The surface that the nanobody covered ran from a helix, across an exposed strand, to a proline-rich tail, with hydrophobic patches set among lysines. It belonged to a GIY-YIG domain-containing protein from candidate division MSBL1. All structures and changes in binding described here came from computation, not experiment.

Target sequence: MYYVYMLRLSDNSIYTGFTSDLEGRIKAHKSGRGSKYVKGRLPLKLVYVEKHKSRSEVMHRENQIKKWSKEKKEKLIQNQKPLKP

Starting nanobody, numbered sequentially along the chain: QVQLVESGGGSVQAGGSLRLSCAASGKINGIYAMGWFRQAPGKEREGVAALNFVLGSTYYADSVKGRFTVSLDNAKNTVYLQMNSLKPEDTALYYCAAARALDWEFLRPGNYDYWGQGTQVTVSA

Structure prediction before any mutation:
Amino acid sequence: MYYVYMLRLSDNSIYTGFTSDLEGRIKAHKSGRGSKYVKGRLPLKLVYVEKHKSRSEVMHRENQIKKWSKEKKEKLIQNQKPLKP
Amino acid sequence: QVQLVESGGGSVQAGGSLRLSCAASGKINGIYAMGWFRQAPGKEREGVAALNFVLGSTYYADSVKGRFTVSLDNAKNTVYLQMNSLKPEDTALYYCAAARALDWEFLRPGNYDYWGQGTQVTVSA
């Protein structure tokens, strides 16, 4: 299972990434071991996640989202569907 | 935007069991966690149990581990707290809460955006 995720950062910006290990990746970001961009803008909160079955799908989706304006990302967050465990 | 309705509270003797229910309705899109919290008179609200909807993980306060179980009925949008081997120390007003954002601290009240009205649990010796 692969994940596209968005983090709300301390400056109210949105960081988009992908991972196969969501818990591990979030913990790495929180500890400052993930990304220099995120490290400089802690604390973080996970505000969006999408599940994908393949790595190619998740990489394609993440690349699409990274090009979006903040407003478009905010609309996606607002309209997201309920998740099931 | 999200309504949470707790039920199942009541009075029970020590050693007894209760099952709390929390029905969620309204704009439940993007709810990533739900949890149970409790507050005894003169004390701060504390986390009891929580469910991570992203990964399906559960989290428990040390004081309730092995006695309480949190679970989800997706079809009913309802989270349960099964409380077994109840002690007088479990006496409190129990709240259901929901969160749209996660910092991976599931038992912290400040992380939750929506709250129910609470249901009283009273455990007599």

At the outset, the binder's CDR3 met the target's helix at L22 to K30 and its strand at K45 and L46. CDR1 lay over the target's V47 to V49 and Q80 to L83, while CDR2 and the framework made flanking contacts. Each mutant was built on the best design so far, the incumbent, and edits always refer to the binder.

The first mutant combined A101S and W104F in CDR3. The alanine had rested against the target's K45, while the tryptophan lay among L22, E23, I26 and L46 and hydrogen-bonded to E23. Compared with the incumbent, the pair was predicted to reduce affinity sharply, and no reliable pose emerged. Phenylalanine is smaller and lacks the indole NH, a plausible cause, although neither edit was tested alone.

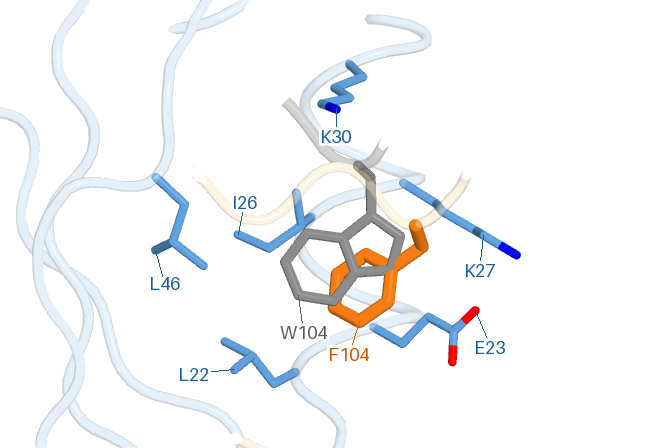
W104F near the target's L22, E23, I26 and L46, with the old side chain in gray, the new one in orange and target residues in blue. These views use one predicted model apiece and draw its polar contacts as dashes; a bond that most other predictions lack is treated as absent in the text.

F53Y in CDR2 came with D103N in CDR3. The phenylalanine had grazed the target's L83, K84 and P85, and the aspartate's backbone had hydrogen-bonded to the target's K30. The predicted binding outlook was strongly negative, with no dependable placement of the binder. Removing a negative charge near a lysine may have mattered, but the added hydroxyl could not be excluded.

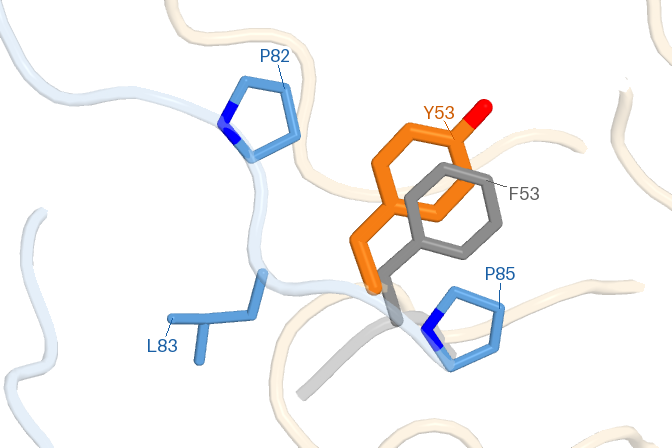
F53Y beside the target's P82, L83 and P85.

N29V and Y32W altered CDR1. The asparagine had touched the target's Q80, K81 and P82. The tyrosine had covered V47, Y48, V49, Q80 and L83, hydrogen-bonding to Q80 and the V49 backbone. This mutant was modelled as a poorer binder than the incumbent. Valine kept only P82, and tryptophan covered the same patch without the hydrogen bonds. The binder's W104 also lost its bond to the target's E23, so the cost may have been spread across the interface.

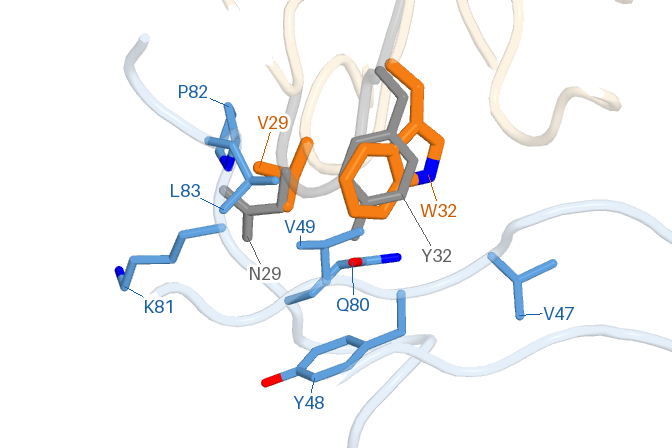
Y32W and N29V with the target's V47 to V49 and Q80 to L83.

Y32N, made alone, replaced that same ring and its hydrogen bonds with a short amide. It was predicted to weaken binding. Asparagine only skimmed the target's V47, Q80 and L83, and the binder's N29 and W104 lost contacts too. A small polar group probably left this largely hydrophobic patch poorly covered.

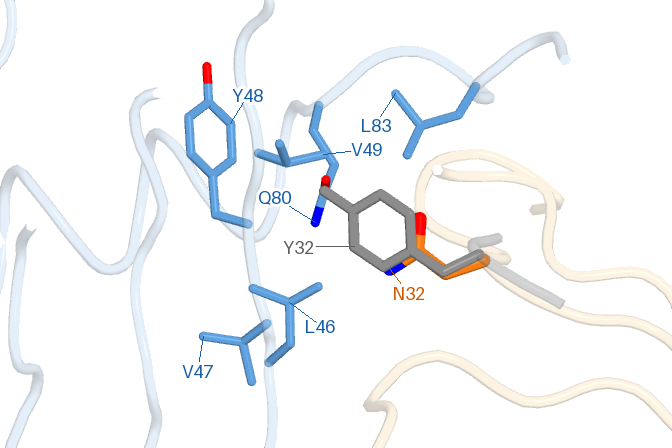
Y32N against the target's L46 to V49, Q80 and L83.

I28R and D103L were tried together. The isoleucine had leaned on the target's P82, and the aspartate's backbone had bonded to K30. The computed outlook was much worse, and no credible complex formed. Both edits made the binder more positive against a lysine-rich surface, which may have been unfavorable, but their effects could not be separated.

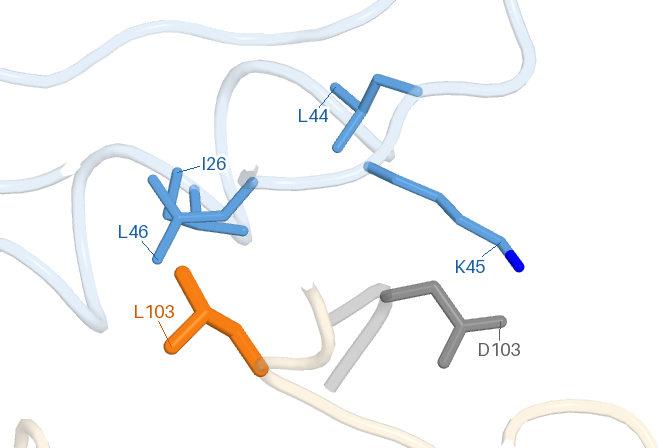
D103L, laid onto the earlier design's pose, near the target's I26 and L44 to L46.

A101G removed the methyl group from the CDR3 residue that had rested against the target's K45. The mutant was predicted to be a better binder and became the incumbent. Glycine itself made only light contact with K45, L46 and V47, but its neighbors gained. The binder's R100 backbone hydrogen-bonded to K45, D113 formed a salt bridge with that lysine, and Y32 reached the target's L46. Extra room or backbone freedom probably let the loop settle against the strand, outweighing some lost contacts at the binder's N29 and N74.

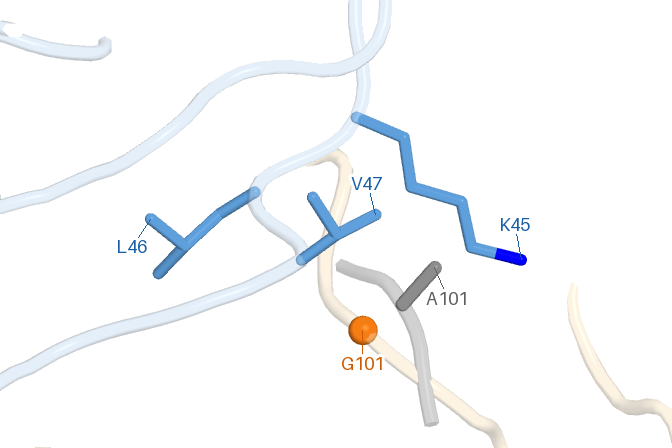
A101G alongside the target's K45, L46 and V47.

N29R replaced an asparagine that now hydrogen-bonded to the backbone of the target's Q78. Relative to the incumbent, predicted affinity fell. Arginine lay against K81 and P82 without that bond, and the binder's R100 lost its link to the target's K45. Like valine earlier, arginine may have been a poor substitute for a compact amide beside the tail's backbone.

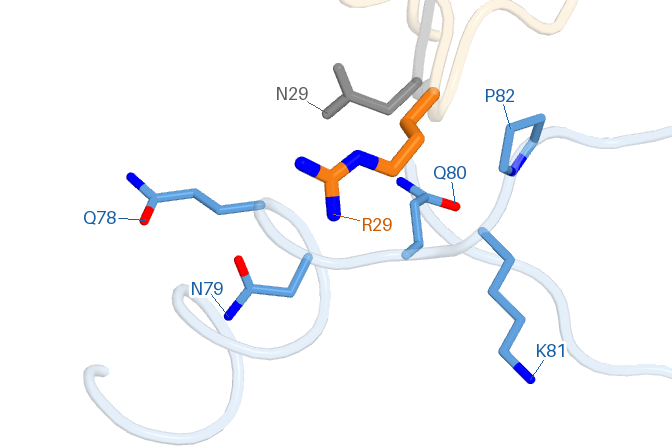
N29R near the target's Q78 to P82.

Y32L was paired with G101S. The tyrosine had spanned the target's L46 to V49, Q80 and L83 with its hydrogen bonds intact, while the glycine had brushed K45 to V47. The binding outlook was computed to be roughly neutral, and the incumbent stayed. Leucine held only V47, and serine touched K45. That lysine gave up the binder's R100 and D113 but gained a hydrogen bond from N111. The contacts did not readily explain why so much loss was tolerated, though leucine at least kept position 32 hydrophobic.

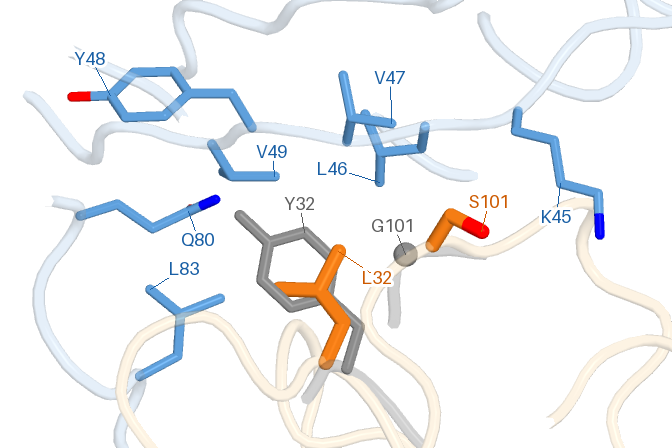
Y32L and G101S with the target's K45 to V49, Q80 and L83.

G30S and E105Q changed a CDR1 glycine at the edge of the target's Q80 and a CDR3 glutamate that formed a salt bridge with K30. The mutant was predicted to be on par with the incumbent and was not kept. Serine stayed marginal, and glutamine found no lasting partner. Either the salt bridge was dispensable or there was compensation, perhaps from new hydrogen bonds joining the binder's Y32 and N111 to the target's V47 and K45, respectively.

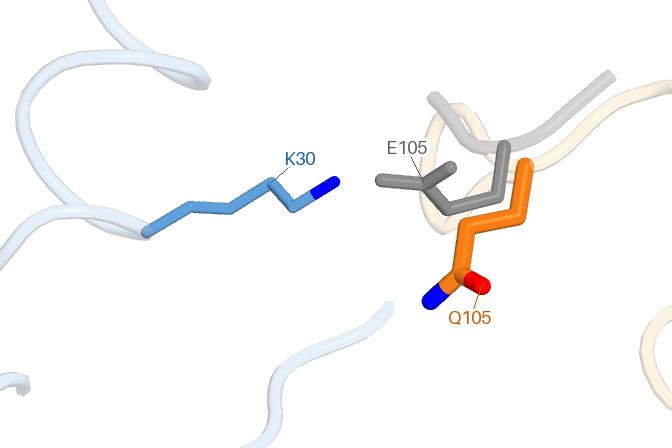
E105Q beside the target's K30.

L55M in CDR2 accompanied L102H in CDR3. L55 had lightly touched the target's Y3, L22 and E23, while L102 lay against L46 and shared a backbone-to-backbone hydrogen bond with it. The pair was predicted to enhance affinity, and both edits were carried forward. Methionine only grazed Y3, and histidine kept the backbone bond without the side-chain packing. Elsewhere, the binder's N74, D103 and W104 gained contact with the target's K84, K30 and K27, respectively. A shift in seating may explain the benefit, which could not be assigned to either edit.

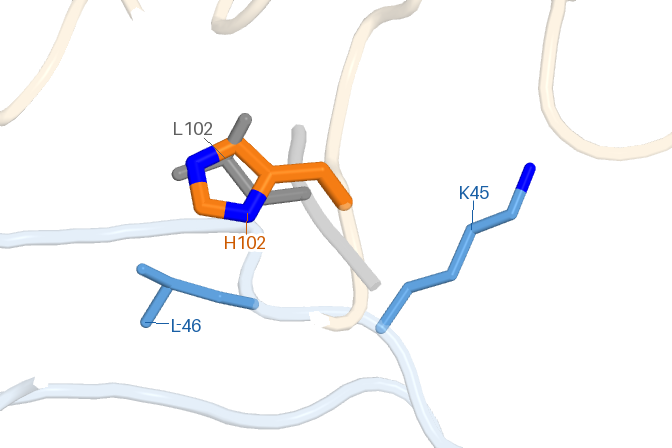
L102H next to the target's K45 and L46.

G101P put a ring in place of the glycine that had skimmed the target's K45 to V47. Its predicted binding outlook was strongly negative. Proline touched V47, and the binder's M55 and Y59 reached the target's helix. However, the binder's Y32 lost the target's Y48 and its bond to V49, and N29 lost a bond to the Q80 backbone. Proline restricts the backbone and lacks an amide hydrogen, so it probably forced a distortion that glycine, alanine and serine did not.

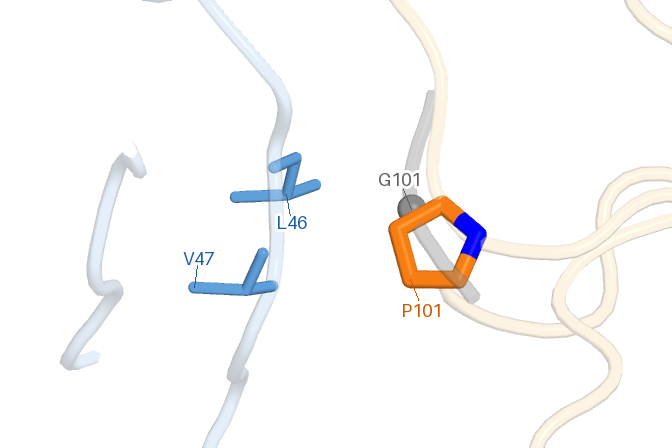
G101P against the target's L46 and V47.

D103E and E105D exchanged the lengths of two acidic side chains. Both had engaged the target's K30, the aspartate by packing and a backbone hydrogen bond, the glutamate by a salt bridge. This mutant was modelled as a far poorer binder than the incumbent, with no trustworthy pose. Since charge was unchanged, geometry was the likelier cause.

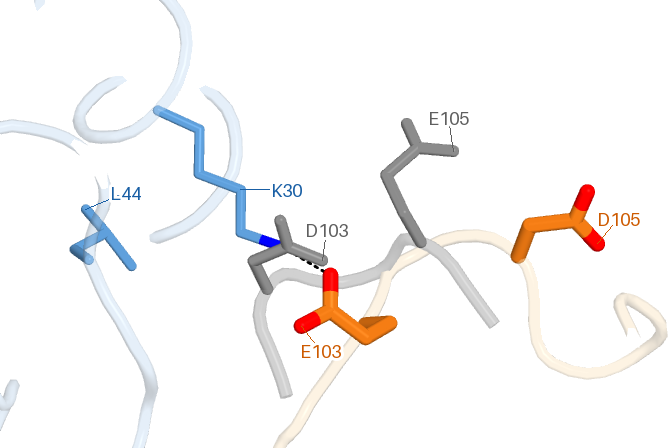
D103E and E105D near the target's K30 and L44.

I31L and Y32M changed adjacent CDR1 residues. The isoleucine had only brushed the target's L83, whereas the tyrosine retained its broad, hydrogen-bonded hold on strand and tail. The edits were predicted to preserve affinity, and the incumbent remained. Leucine was just as peripheral, while methionine covered L46, V47 and Y48 without hydrogen bonds. Together with Y32L, this suggested that a flexible hydrophobic side chain could serve here, although both results involved a second edit.

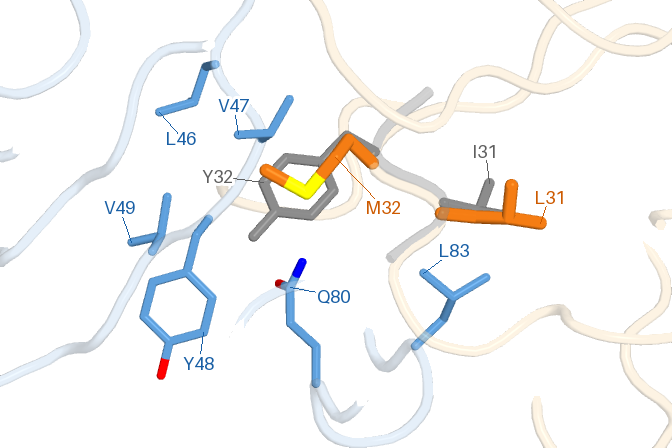
Y32M and I31L with the target's L46 to V49, Q80 and L83.

R100L replaced a CDR3 arginine that had only slight contact with the target's L46 and V47. The computed outlook was positive, and this mutant became the incumbent. Leucine merely grazed V47, so the contacts offered no explanation. Shedding a positive charge near the target's lysines, or steadying the loop, may have helped.

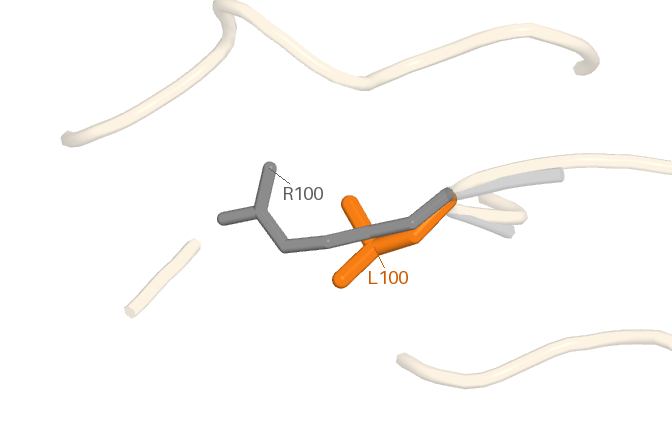
R100L, with no target residue close enough to be drawn.

D103E was then made alone. The aspartate by now held the target's K30 through a salt bridge as well as packing and the backbone bond. The mutant was predicted to bind far more weakly, and no convincing pose was found. One added methylene was thus enough to account for the earlier result with D103E and E105D. Mutants carrying asparagine or leucine here had also lost the pose, consistent with a need for both aspartate's length and its charge.

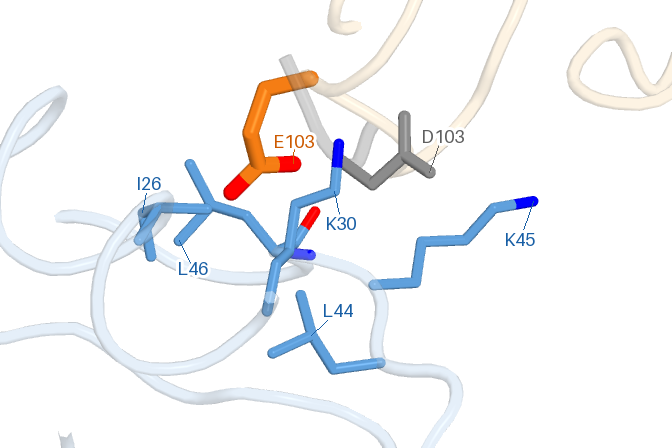
D103E, laid onto the earlier design's pose, near the target's I26, K30 and L44 to L46.

E105W replaced the glutamate that also formed a salt bridge with the target's K30. It was predicted to reduce affinity greatly and yielded no reliable complex. Because the mutant with glutamine had been tolerated, the indole's bulk or hydrophobicity was a likelier cause than the lost charge alone.

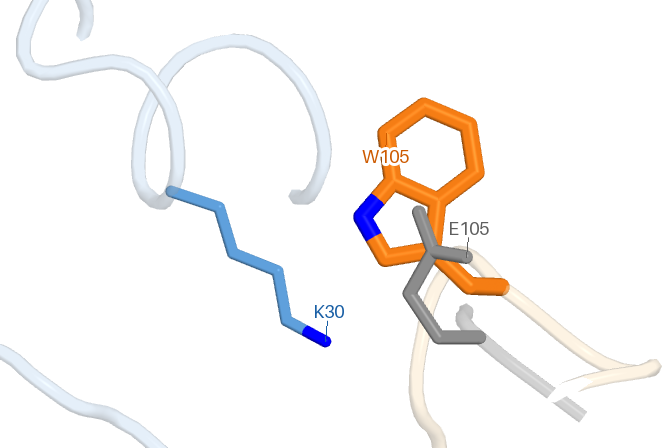
E105W beside the target's K30.

The best design overall carried L55M, R100L, A101G and L102H. It had a confidently modelled interface and was predicted to bind far better than the starting nanobody.

Final sequence: QVQLVESGGGSVQAGGSLRLSCAASGKINGIYAMGWFRQAPGKEREGVAALNFVMGSTYYADSVKGRFTVSLDNAKNTVYLQMNSLKPEDTALYYCAAALGHDWEFLRPGNYDYWGQGTQVTVSA

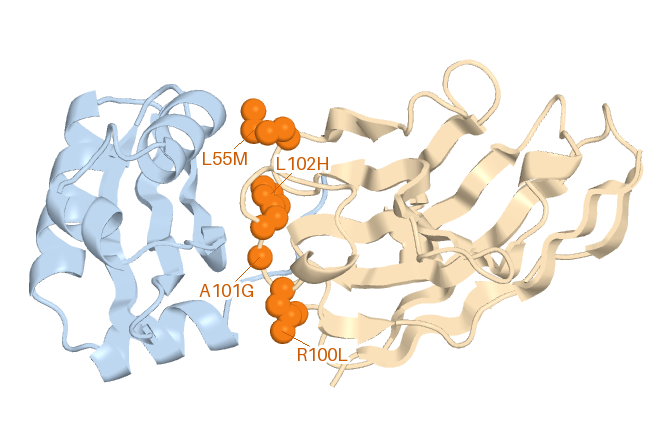
The whole final complex, with the target in pale blue, the binder in pale orange and side chains that differ from the start as orange spheres.

For this target, the predictions favored a CDR3 fitted closely to both helix and strand. At the helix, that meant aspartate at binder position 103 against the target's K30, and glutamate or perhaps glutamine at 105. Tryptophan at 104 covered the target's L22, E23 and I26, though it was never tested in isolation. At the strand, glycine did best at binder position 101, with the backbone of H102 bonded to the target's L46 and D113 paired with the target's K45. Leucine was preferred to arginine at binder position 100.

In CDR1, the predictions favored asparagine at 29 beside the target's tail and a sizeable hydrophobic residue at 32 over the target's V47, with tyrosine making the fullest contacts. The choices to avoid were proline at binder position 101, even a conservative change at 103, a bulky aromatic at 105, a small polar residue at 32 and, more tentatively, added positive charge facing this lysine-rich surface.